# Substitutions in a minibinder against a bacterial toxin

The target is a bacterial toxin, possibly a single domain of it.

Target sequence: MYFEWDDEKNNLLKSDSTRQNISFESVVIALTKEENLLDYIDSPTHNGQKCYVININDYVYIVPFVQEGNKIFLETIYSSRKYTKYYLNK

Starting binder sequence: QSAEAEFLDRLIELAAQGDREAFFLLSSIAINGIDEEAEDDEDDEEDQEALIAVDQAAMDGEISLAEAFERAKPIIEKHREVLLEFLRRRAQ

A model of the two together, with the target as the first chain:
Amino acid sequence: MYFEWDDEKNNLLKSDSTRQNISFESVVIALTKEENLLDYIDSPTHNGQKCYVININDYVYIVPFVQEGNKIFLETIYSSRKYTKYYLNK
Amino acid sequence: QSAEAEFLDRLIELAAQGDREAFFLLSSIAINGIDEEAEDDEDDEEDQEALIAVDQAAMDGEISLAEAFERAKPIIEKHREVLLEFLRRRAQ
């Protein structure tokens, strides 16, 4: 199993100082620890896709992905105040 | 006009011209700015979800950047004051 993503999108995520430069690498690092993966959910925006619900630095991020065989393609990353409140009681 | 407003308006103008980097930066700011200011308001959640759908469709090549911007623009304009506050907080 391996992760892929759009490099241009990742560069944009890294350059967005409004989000503490969270990137797809941040997601992969978070997923090395089972406690950071809080849930799997169905994508609210794309039927048939799944999202990781992950904890990074005490905030919850939603990561839509598509899996094809052993490849997991990470689509984007967005923060969720609602899910932070729900999963982390904040 | 504030520095935050000038920055936001420049991103909007560049995205309208088809600038890919500007569109996705604008999209990120809009999605996360609405998240920061949401009060569990169903309309704000729907607007954020619409922006996420557009961002992903554009990234996947399902729609053009022009179509993505046309869909995102009215939502971004609706939440302008929220986004300016978000940018102001981040400038601190």

Every structure and binding outcome here is computed from a model of the interface, and none is measured.

## Trial 1: Ala53→Val

Ala53, on the binder's third helix, only grazes target Thr45 and His46. Does the Ala53→Val variant lose affinity for the target?

Prediction: No, it is expected to gain affinity, and it becomes the baseline, the design on which further substitutions are made. Val53 rests against target Thr45, although binder Glu21 leaves target Leu12. The larger nonpolar side chain probably fills space that alanine leaves open.

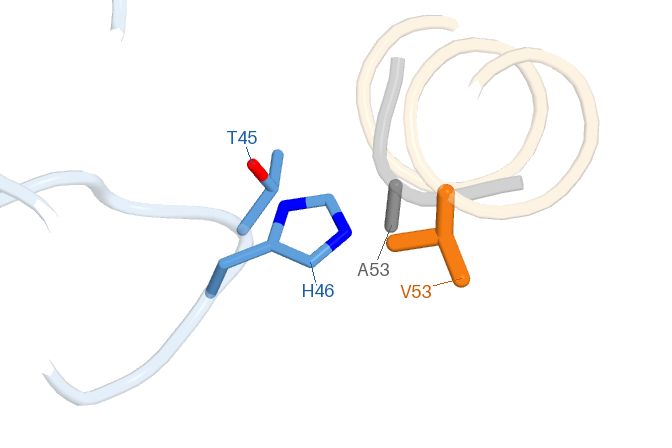
Ala53→Val beside target Thr45 and His46, with the old side chain gray, the new one orange and target residues blue. Throughout, dashed lines are the polar contacts of just the one model drawn; the text follows the consensus of the predictions, so the two can differ.

## Trial 2: Asp35→Asn

Asp35, on the binder's second helix, touches target Ser80 and hydrogen-bonds to the backbone of target Arg81. Would Asp35→Asn be preferred over the baseline for engaging the target?

Prediction: No, the baseline is predicted to bind better. Asn35 keeps both contacts and also hydrogen-bonds to target Ser79, so the contacts do not explain the decline. A negative charge may suit this spot near target Arg81 and Lys82.

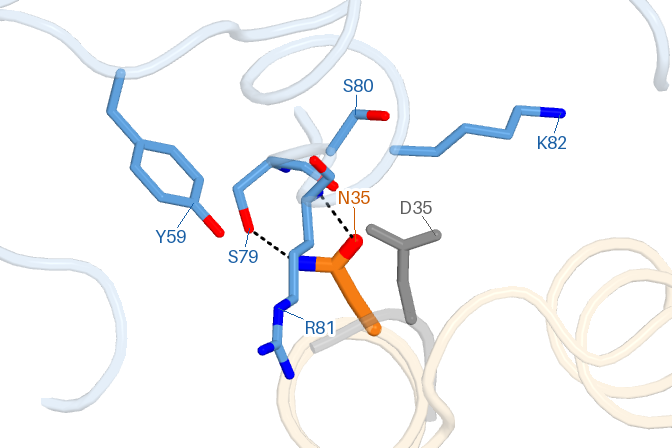
Asp35→Asn with target Tyr59, Ser79, Ser80, Arg81 and Lys82.

## Trial 3: Arg20→Tyr

Arg20, on the binder's second helix, lies against target Glu8 and forms a salt bridge with it. Does Arg20→Tyr improve binding over the baseline?

Prediction: No, modelled binding declines. Tyr20 still touches target Glu8, but a neutral ring cannot replace the charge pair, which likely accounts for the loss. Binder Asn32 also gives up a hydrogen bond to the backbone of target Ser79.

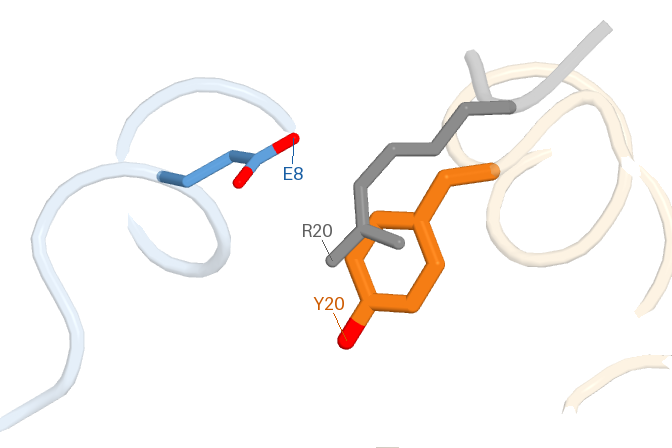
Arg20→Tyr beside target Glu8.

## Trial 4: Asp35→Asn, Asp55→Arg, Gln56→Met

Binder Asp35 meets target Ser80 and Arg81. On the binder's third helix, Asp55 forms a salt bridge with target Lys9, and Gln56 touches target His46 and Glu75. Is binding impaired by combining Asp35→Asn, Asp55→Arg and Gln56→Met?

Prediction: Yes, computed binding is severely impaired, and the binder cannot be placed reliably. Arg55 may repel target Lys9, though its effect is not isolated.

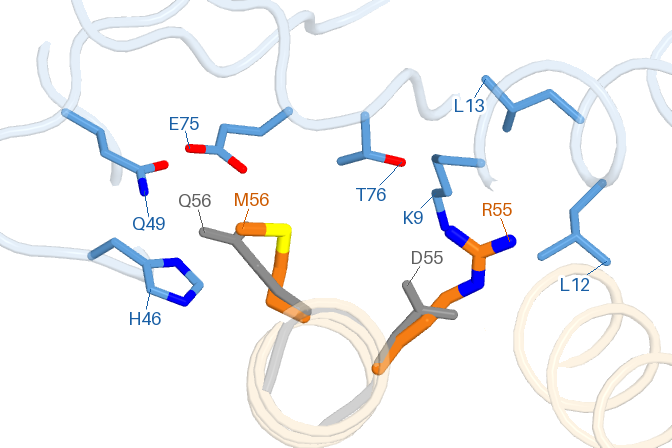
Gln56→Met and Asp55→Arg laid onto the earlier design's pose, near target Lys9, His46, Gln49 and Glu75.

## Trial 5: Phe24→Leu, Glu49→Asp, Arg90→Trp

Binder Phe24 (second helix) touches target Leu12, binder Glu49 (third helix) touches target Thr45, and binder Arg90 (fourth helix) hydrogen-bonds to the backbone of target Thr18. Does the variant with Phe24→Leu, Glu49→Asp and Arg90→Trp lose affinity?

Prediction: Yes, predicted affinity falls sharply. No dependable bound arrangement emerges. Three separate contact sites change at once, so none can take the blame alone.

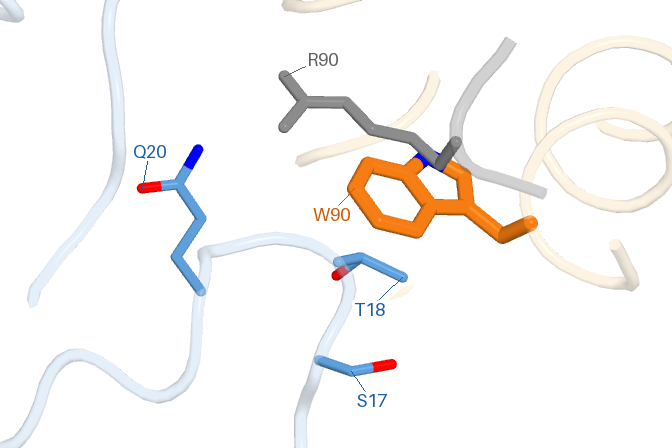
Arg90→Trp with target Ser17, Thr18 and Gln20.

## Trial 6: Ala50→His

Ala50, on the binder's third helix, has no lasting contact with the target. Would Ala50→His be preferred over the baseline?

Prediction: No, the baseline binds better in the model. His50 makes no consistent contact either, leaving the decline unexplained.

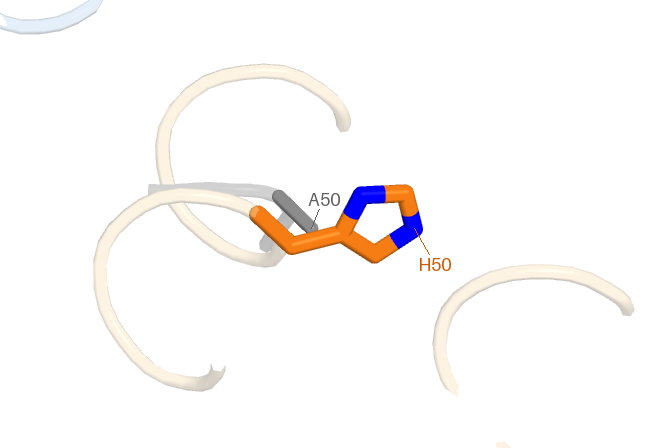
Ala50→His, with no target residue close enough to be drawn.

## Trial 7: Gln56→Arg

Binder Gln56 sits against target His46 and Glu75. Compared with the baseline, does Gln56→Arg improve binding?

Prediction: No, computed binding declines steeply. The binder's position becomes uncertain, so no salt bridge to target Glu75 can be assumed. Arginine's bulky, charged tip may fit poorly here despite the nearby acid.

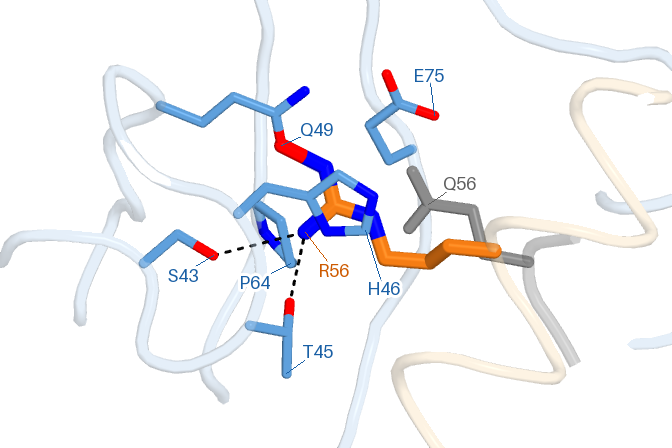
Gln56→Arg with target His46, Gln49, Pro64 and Glu75.

## Trial 8: Leu25→Ser

Leu25, on the binder's second helix, leans on target Asp16. Is binding impaired by Leu25→Ser?

Prediction: Yes, it is expected to be impaired. Ser25 merely brushes target Leu12, and binder Phe86 and Arg90 lose their packing against target Thr18. Leucine's nonpolar bulk may help seat this target loop.

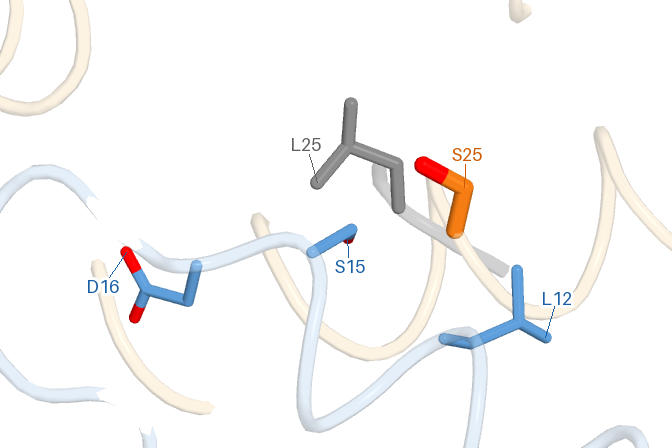
Leu25→Ser near target Leu12, Ser15 and Asp16.

## Trial 9: Asp35→Lys, Glu49→Asp, Asp60→Asn

Binder Asp35 contacts target Ser80 and Arg81, and binder Glu49 contacts target Thr45. Asp60, on the binder's third helix, lies near the similarly charged target Glu75. Do Asp35→Lys, Glu49→Asp and Asp60→Asn together cost affinity?

Prediction: Yes, much of the predicted affinity is lost, with no trustworthy placement of the binder. A positive Lys35 near target Arg81 might outweigh any relief of repulsion at binder position 60, but the effects cannot be separated.

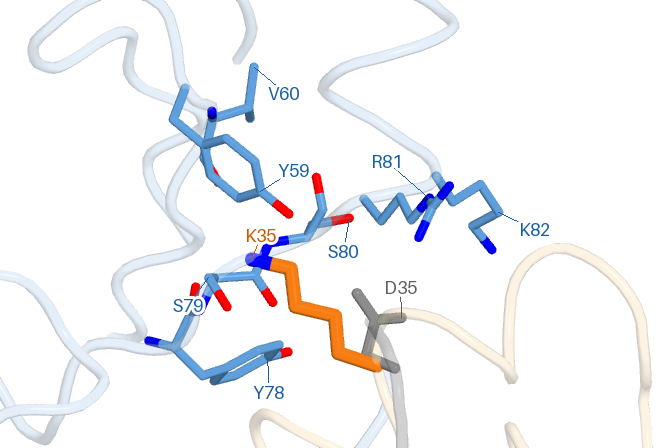
Asp35→Lys laid onto the earlier design's pose, near target Tyr59, Ser79, Ser80, Arg81 and Lys82.

## Trial 10: Leu25→Met, Glu49→Pro, Ile52→Thr

Binder Leu25 touches target Asp16. On the binder's third helix, Glu49 and Ile52 meet target Thr45, and Ile52 also reaches target Tyr78. Would a variant with Leu25→Met, Glu49→Pro and Ile52→Thr be preferred?

Prediction: No, the baseline is predicted to bind far better. The variant's contacts are too uncertain to describe. Proline could disturb the helix, and threonine puts a polar group at a packing site, but neither is tested alone.

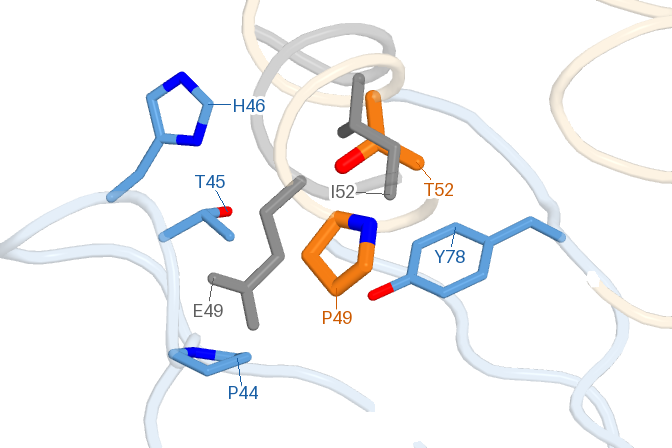
Ile52→Thr and Glu49→Pro with target Pro44, Thr45, His46 and Tyr78.

## Trial 11: Ile29→Val, Asp35→Asn, Glu36→Gly

On the binder's second helix, Ile29 skims target Asp16 and Thr18, Asp35 meets target Ser80 and Arg81, and the backbone of Glu36 hydrogen-bonds to target Arg81. Do Ile29→Val, Asp35→Asn and Glu36→Gly together improve binding?

Prediction: No, modelled binding drops greatly, and no convincing complex forms. Asp35→Asn is unfavorable alone, and glycine may add to the cost by loosening the helix.

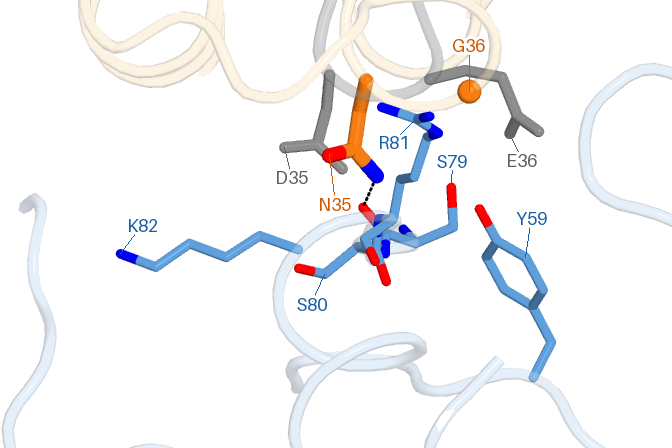
Asp35→Asn and Glu36→Gly with target Tyr59, Ser79, Ser80, Arg81 and Lys82.

## Trial 12: Met59→Tyr

Met59, on the binder's third helix, lies against target Lys9. Is binding impaired by Met59→Tyr?

Prediction: No, computed binding is roughly preserved, and the baseline keeps methionine. The new tyrosine touches target Asp6, Lys9 and Leu12, hydrogen-bonding to Asp6 and the Lys9 backbone. Binder Arg20 loses its packing against target Glu8, which may offset these additions.

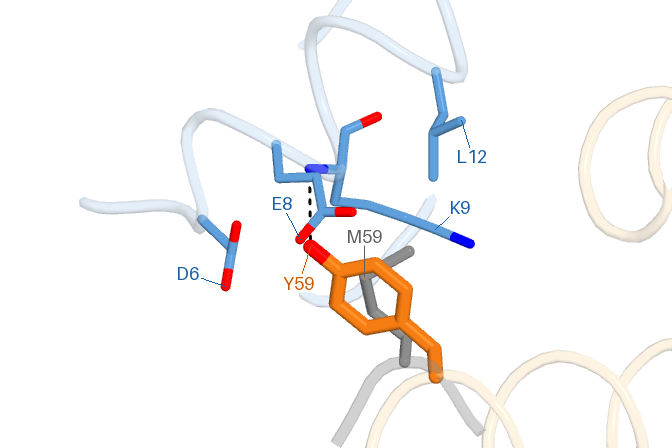
Met59→Tyr with target Asp6, Glu8, Lys9 and Leu12.

## Trial 13: Ile52→Leu

Binder Ile52 nestles against target Thr45 and Tyr78. Does the Ile52→Leu variant lose affinity?

Prediction: Yes, affinity is predicted to fall. Leu52 touches the same residues, so the contacts alone give no explanation. The site may prefer a side chain that branches next to the backbone, as isoleucine does.

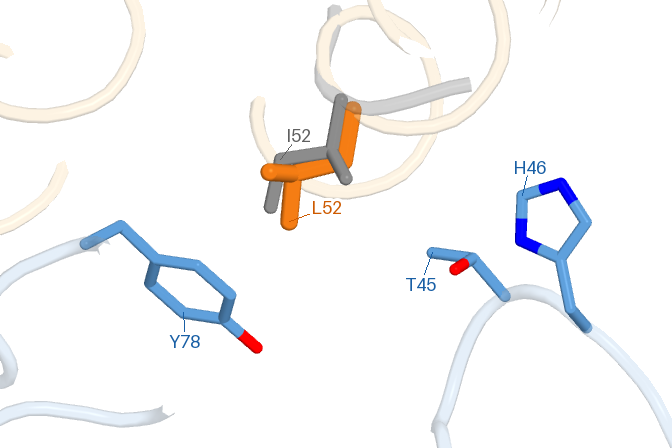
Ile52→Leu with target Thr45, His46 and Tyr78.

## Trial 14: Gln56→Ser

Binder Gln56 reaches target His46 and Glu75. Would Gln56→Ser be preferred over the baseline for engaging the target?

Prediction: No, the baseline is expected to bind better. Ser56 hydrogen-bonds to target Gln49 but gives up glutamine's packing, and binder Leu25 parts from target Asp16. Serine is probably too short to fill the site.

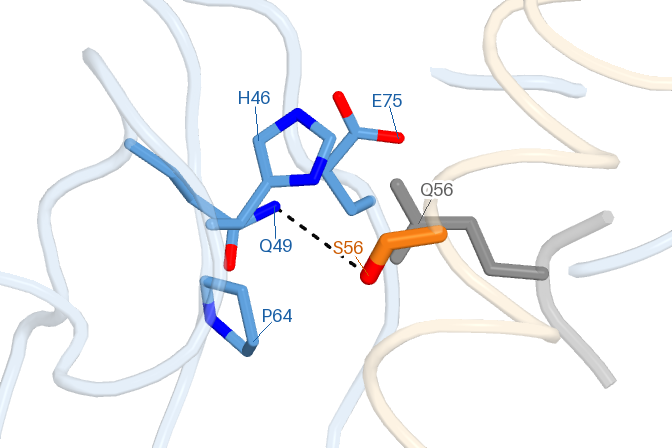
Gln56→Ser with target His46, Gln49, Pro64 and Glu75.

## Trial 15: Leu25→Arg, Asp60→Gly, Arg89→Asn

Binder Leu25 touches target Asp16, binder Asp60 lies near target Glu75, and Arg89, on the binder's fourth helix, has no regular target partner. Do Leu25→Arg, Asp60→Gly and Arg89→Asn together improve on the baseline?

Prediction: No, modelled binding declines. None of the new residues holds a target contact, and binder Asn32 loses its hydrogen bond to the backbone of target Ser79. Losing leucine's packing plausibly contributes, as in trial 8.

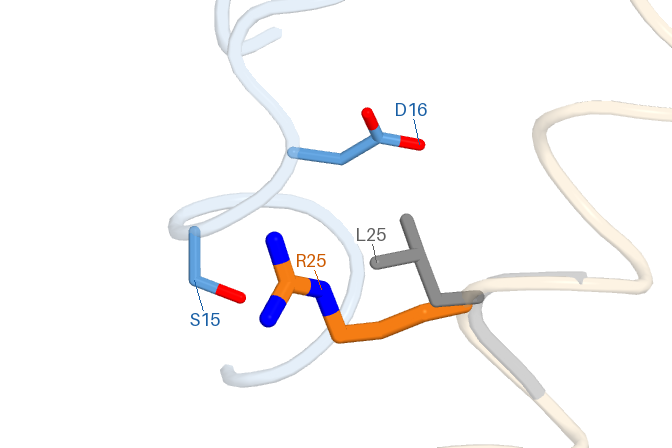
Leu25→Arg near target Ser15 and Asp16.

## Trial 16: Glu49→Tyr, Ala57→Asp, Phe69→His

Binder Glu49 touches target Thr45, while binder Ala57 (third helix) and Phe69 (fourth helix) make no persistent target contact. Is binding impaired by combining Glu49→Tyr, Ala57→Asp and Phe69→His?

Prediction: Not at all; predicted binding is greatly enhanced, and all three substitutions enter the baseline. Tyr49 covers target Pro44 and Thr45, Asp57 hydrogen-bonds to target His46, and binder Val53 now meets that histidine too. His69 has no stable target partner. A closer fit around this target loop is the likely reason, though no single substitution can be credited.

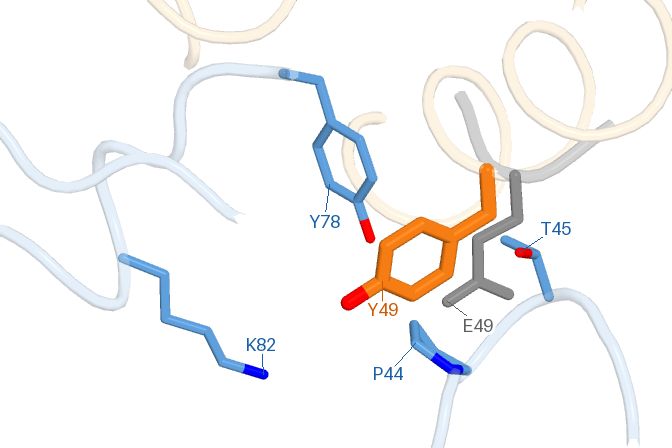
Glu49→Tyr with target Pro44, Thr45, Tyr78 and Lys82.

## Trial 17: Leu25→Lys

In the new baseline, binder Leu25 still rests on target Asp16. Does the Leu25→Lys variant lose affinity?

Prediction: Yes, computed affinity drops. Lys25 forms a salt bridge with target Asp16 and a hydrogen bond to target Thr18, and binder Phe24 gains contacts. However, binder Asp35 loses its hydrogen bonds to target Tyr59 and Ser79. The local gains may come at the expense of the fit farther along the helix.

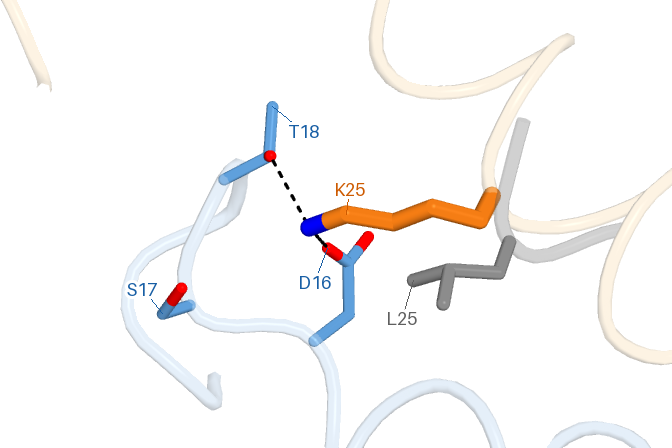
Leu25→Lys with target Asp16, Ser17 and Thr18.

## Trial 18: Ile52→Val

Binder Ile52 remains against target Thr45 and Tyr78. Would Ile52→Val be preferred over the baseline?

Prediction: Yes, it is predicted to bind better and becomes the baseline. Val52 keeps both contacts, while binder Tyr49 gains packing against target Tyr78, as does binder Ser28 against target Asp16. Valine retains isoleucine's branching with one less carbon, which may let its neighbors settle closer.

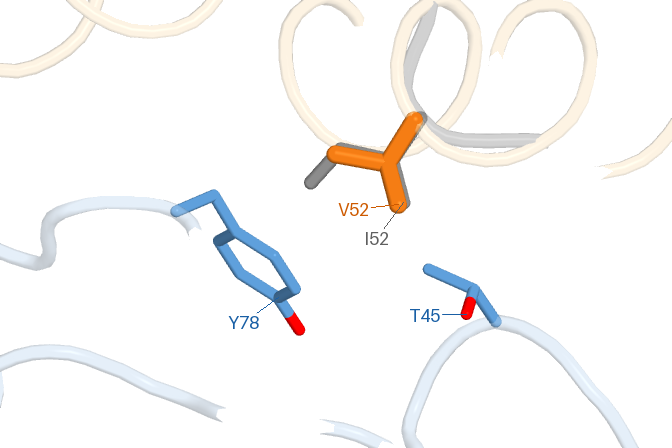
Ile52→Val beside target Thr45 and Tyr78.

## Trial 19: Gln56→Met

Binder Gln56 touches target His46 and Glu75 and hydrogen-bonds to target Gln49. Compared with the baseline, does Gln56→Met improve binding?

Prediction: No, modelled binding is on a par, so glutamine stays. Met56 contacts target His46, Pro64, Glu75 and Thr76, while binder Asn32 loses its packing against target Arg19. The broader contact at position 56 may compensate for the missing hydrogen bond.

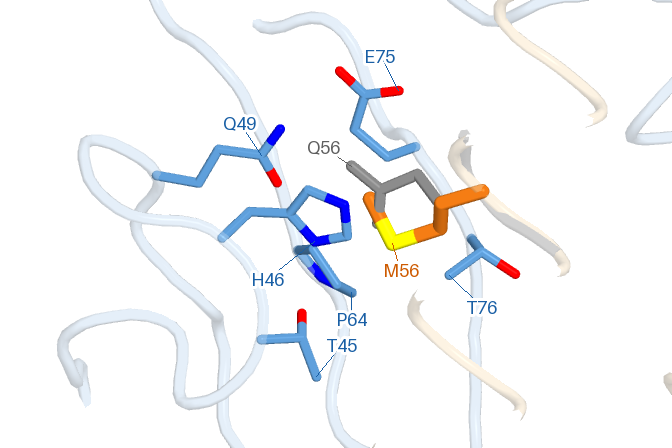
Gln56→Met with target His46, Gln49, Pro64, Glu75 and Thr76.

## The final design

The best design comes from trial 18 and carries Glu49→Tyr, Ile52→Val, Ala53→Val, Ala57→Asp and Phe69→His. It is predicted to bind far better than the starting design, and its interface is modelled with confidence.

Final binder sequence: QSAEAEFLDRLIELAAQGDREAFFLLSSIAINGIDEEAEDDEDDEEDQYALVVVDQDAMDGEISLAEAHERAKPIIEKHREVLLEFLRRRAQ

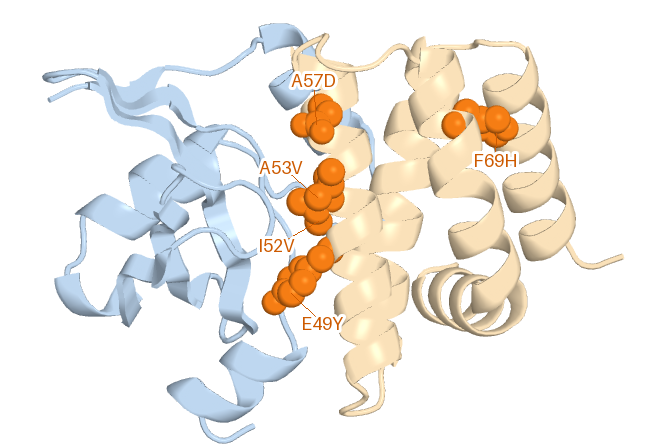
The whole final complex, with the target pale blue, the binder pale orange and side chains that differ from the start as orange spheres.

## What this target wants from a binder

On the binder's third helix, the predictions favor close packing against target Pro44, Thr45, His46 and Tyr78. Small, branched valines suit binder positions 52 and 53. An aromatic Tyr49 and a hydrogen-bonding Asp57 complete this patch, though they are tested only together, along with His69. Binder position 56 favors a long, uncharged side chain, either glutamine or methionine.

On the binder's second helix, the predictions favor a positive Arg20 opposite target Glu8, a nonpolar Leu25 against target Asp16, and an acidic Asp35 beside target Ser79 to Arg81.

Other contacts persist without being tested singly: binder Phe24 with target Leu12, binder Ser28 and Asn32 with target Asp16 and Ser79 respectively, binder Asp55 with target Lys9, and binder Phe86 and Arg90 with target Thr18. Binder position 59 accepts methionine or tyrosine.

In the binder, the predictions argue against neutralizing Arg20 or Asp35, and against serine or a positive residue at 25, histidine at 50, leucine at 52, and serine or arginine at 56. An added hydrogen bond or salt bridge does not ensure better predicted binding, especially when contacts elsewhere are lost.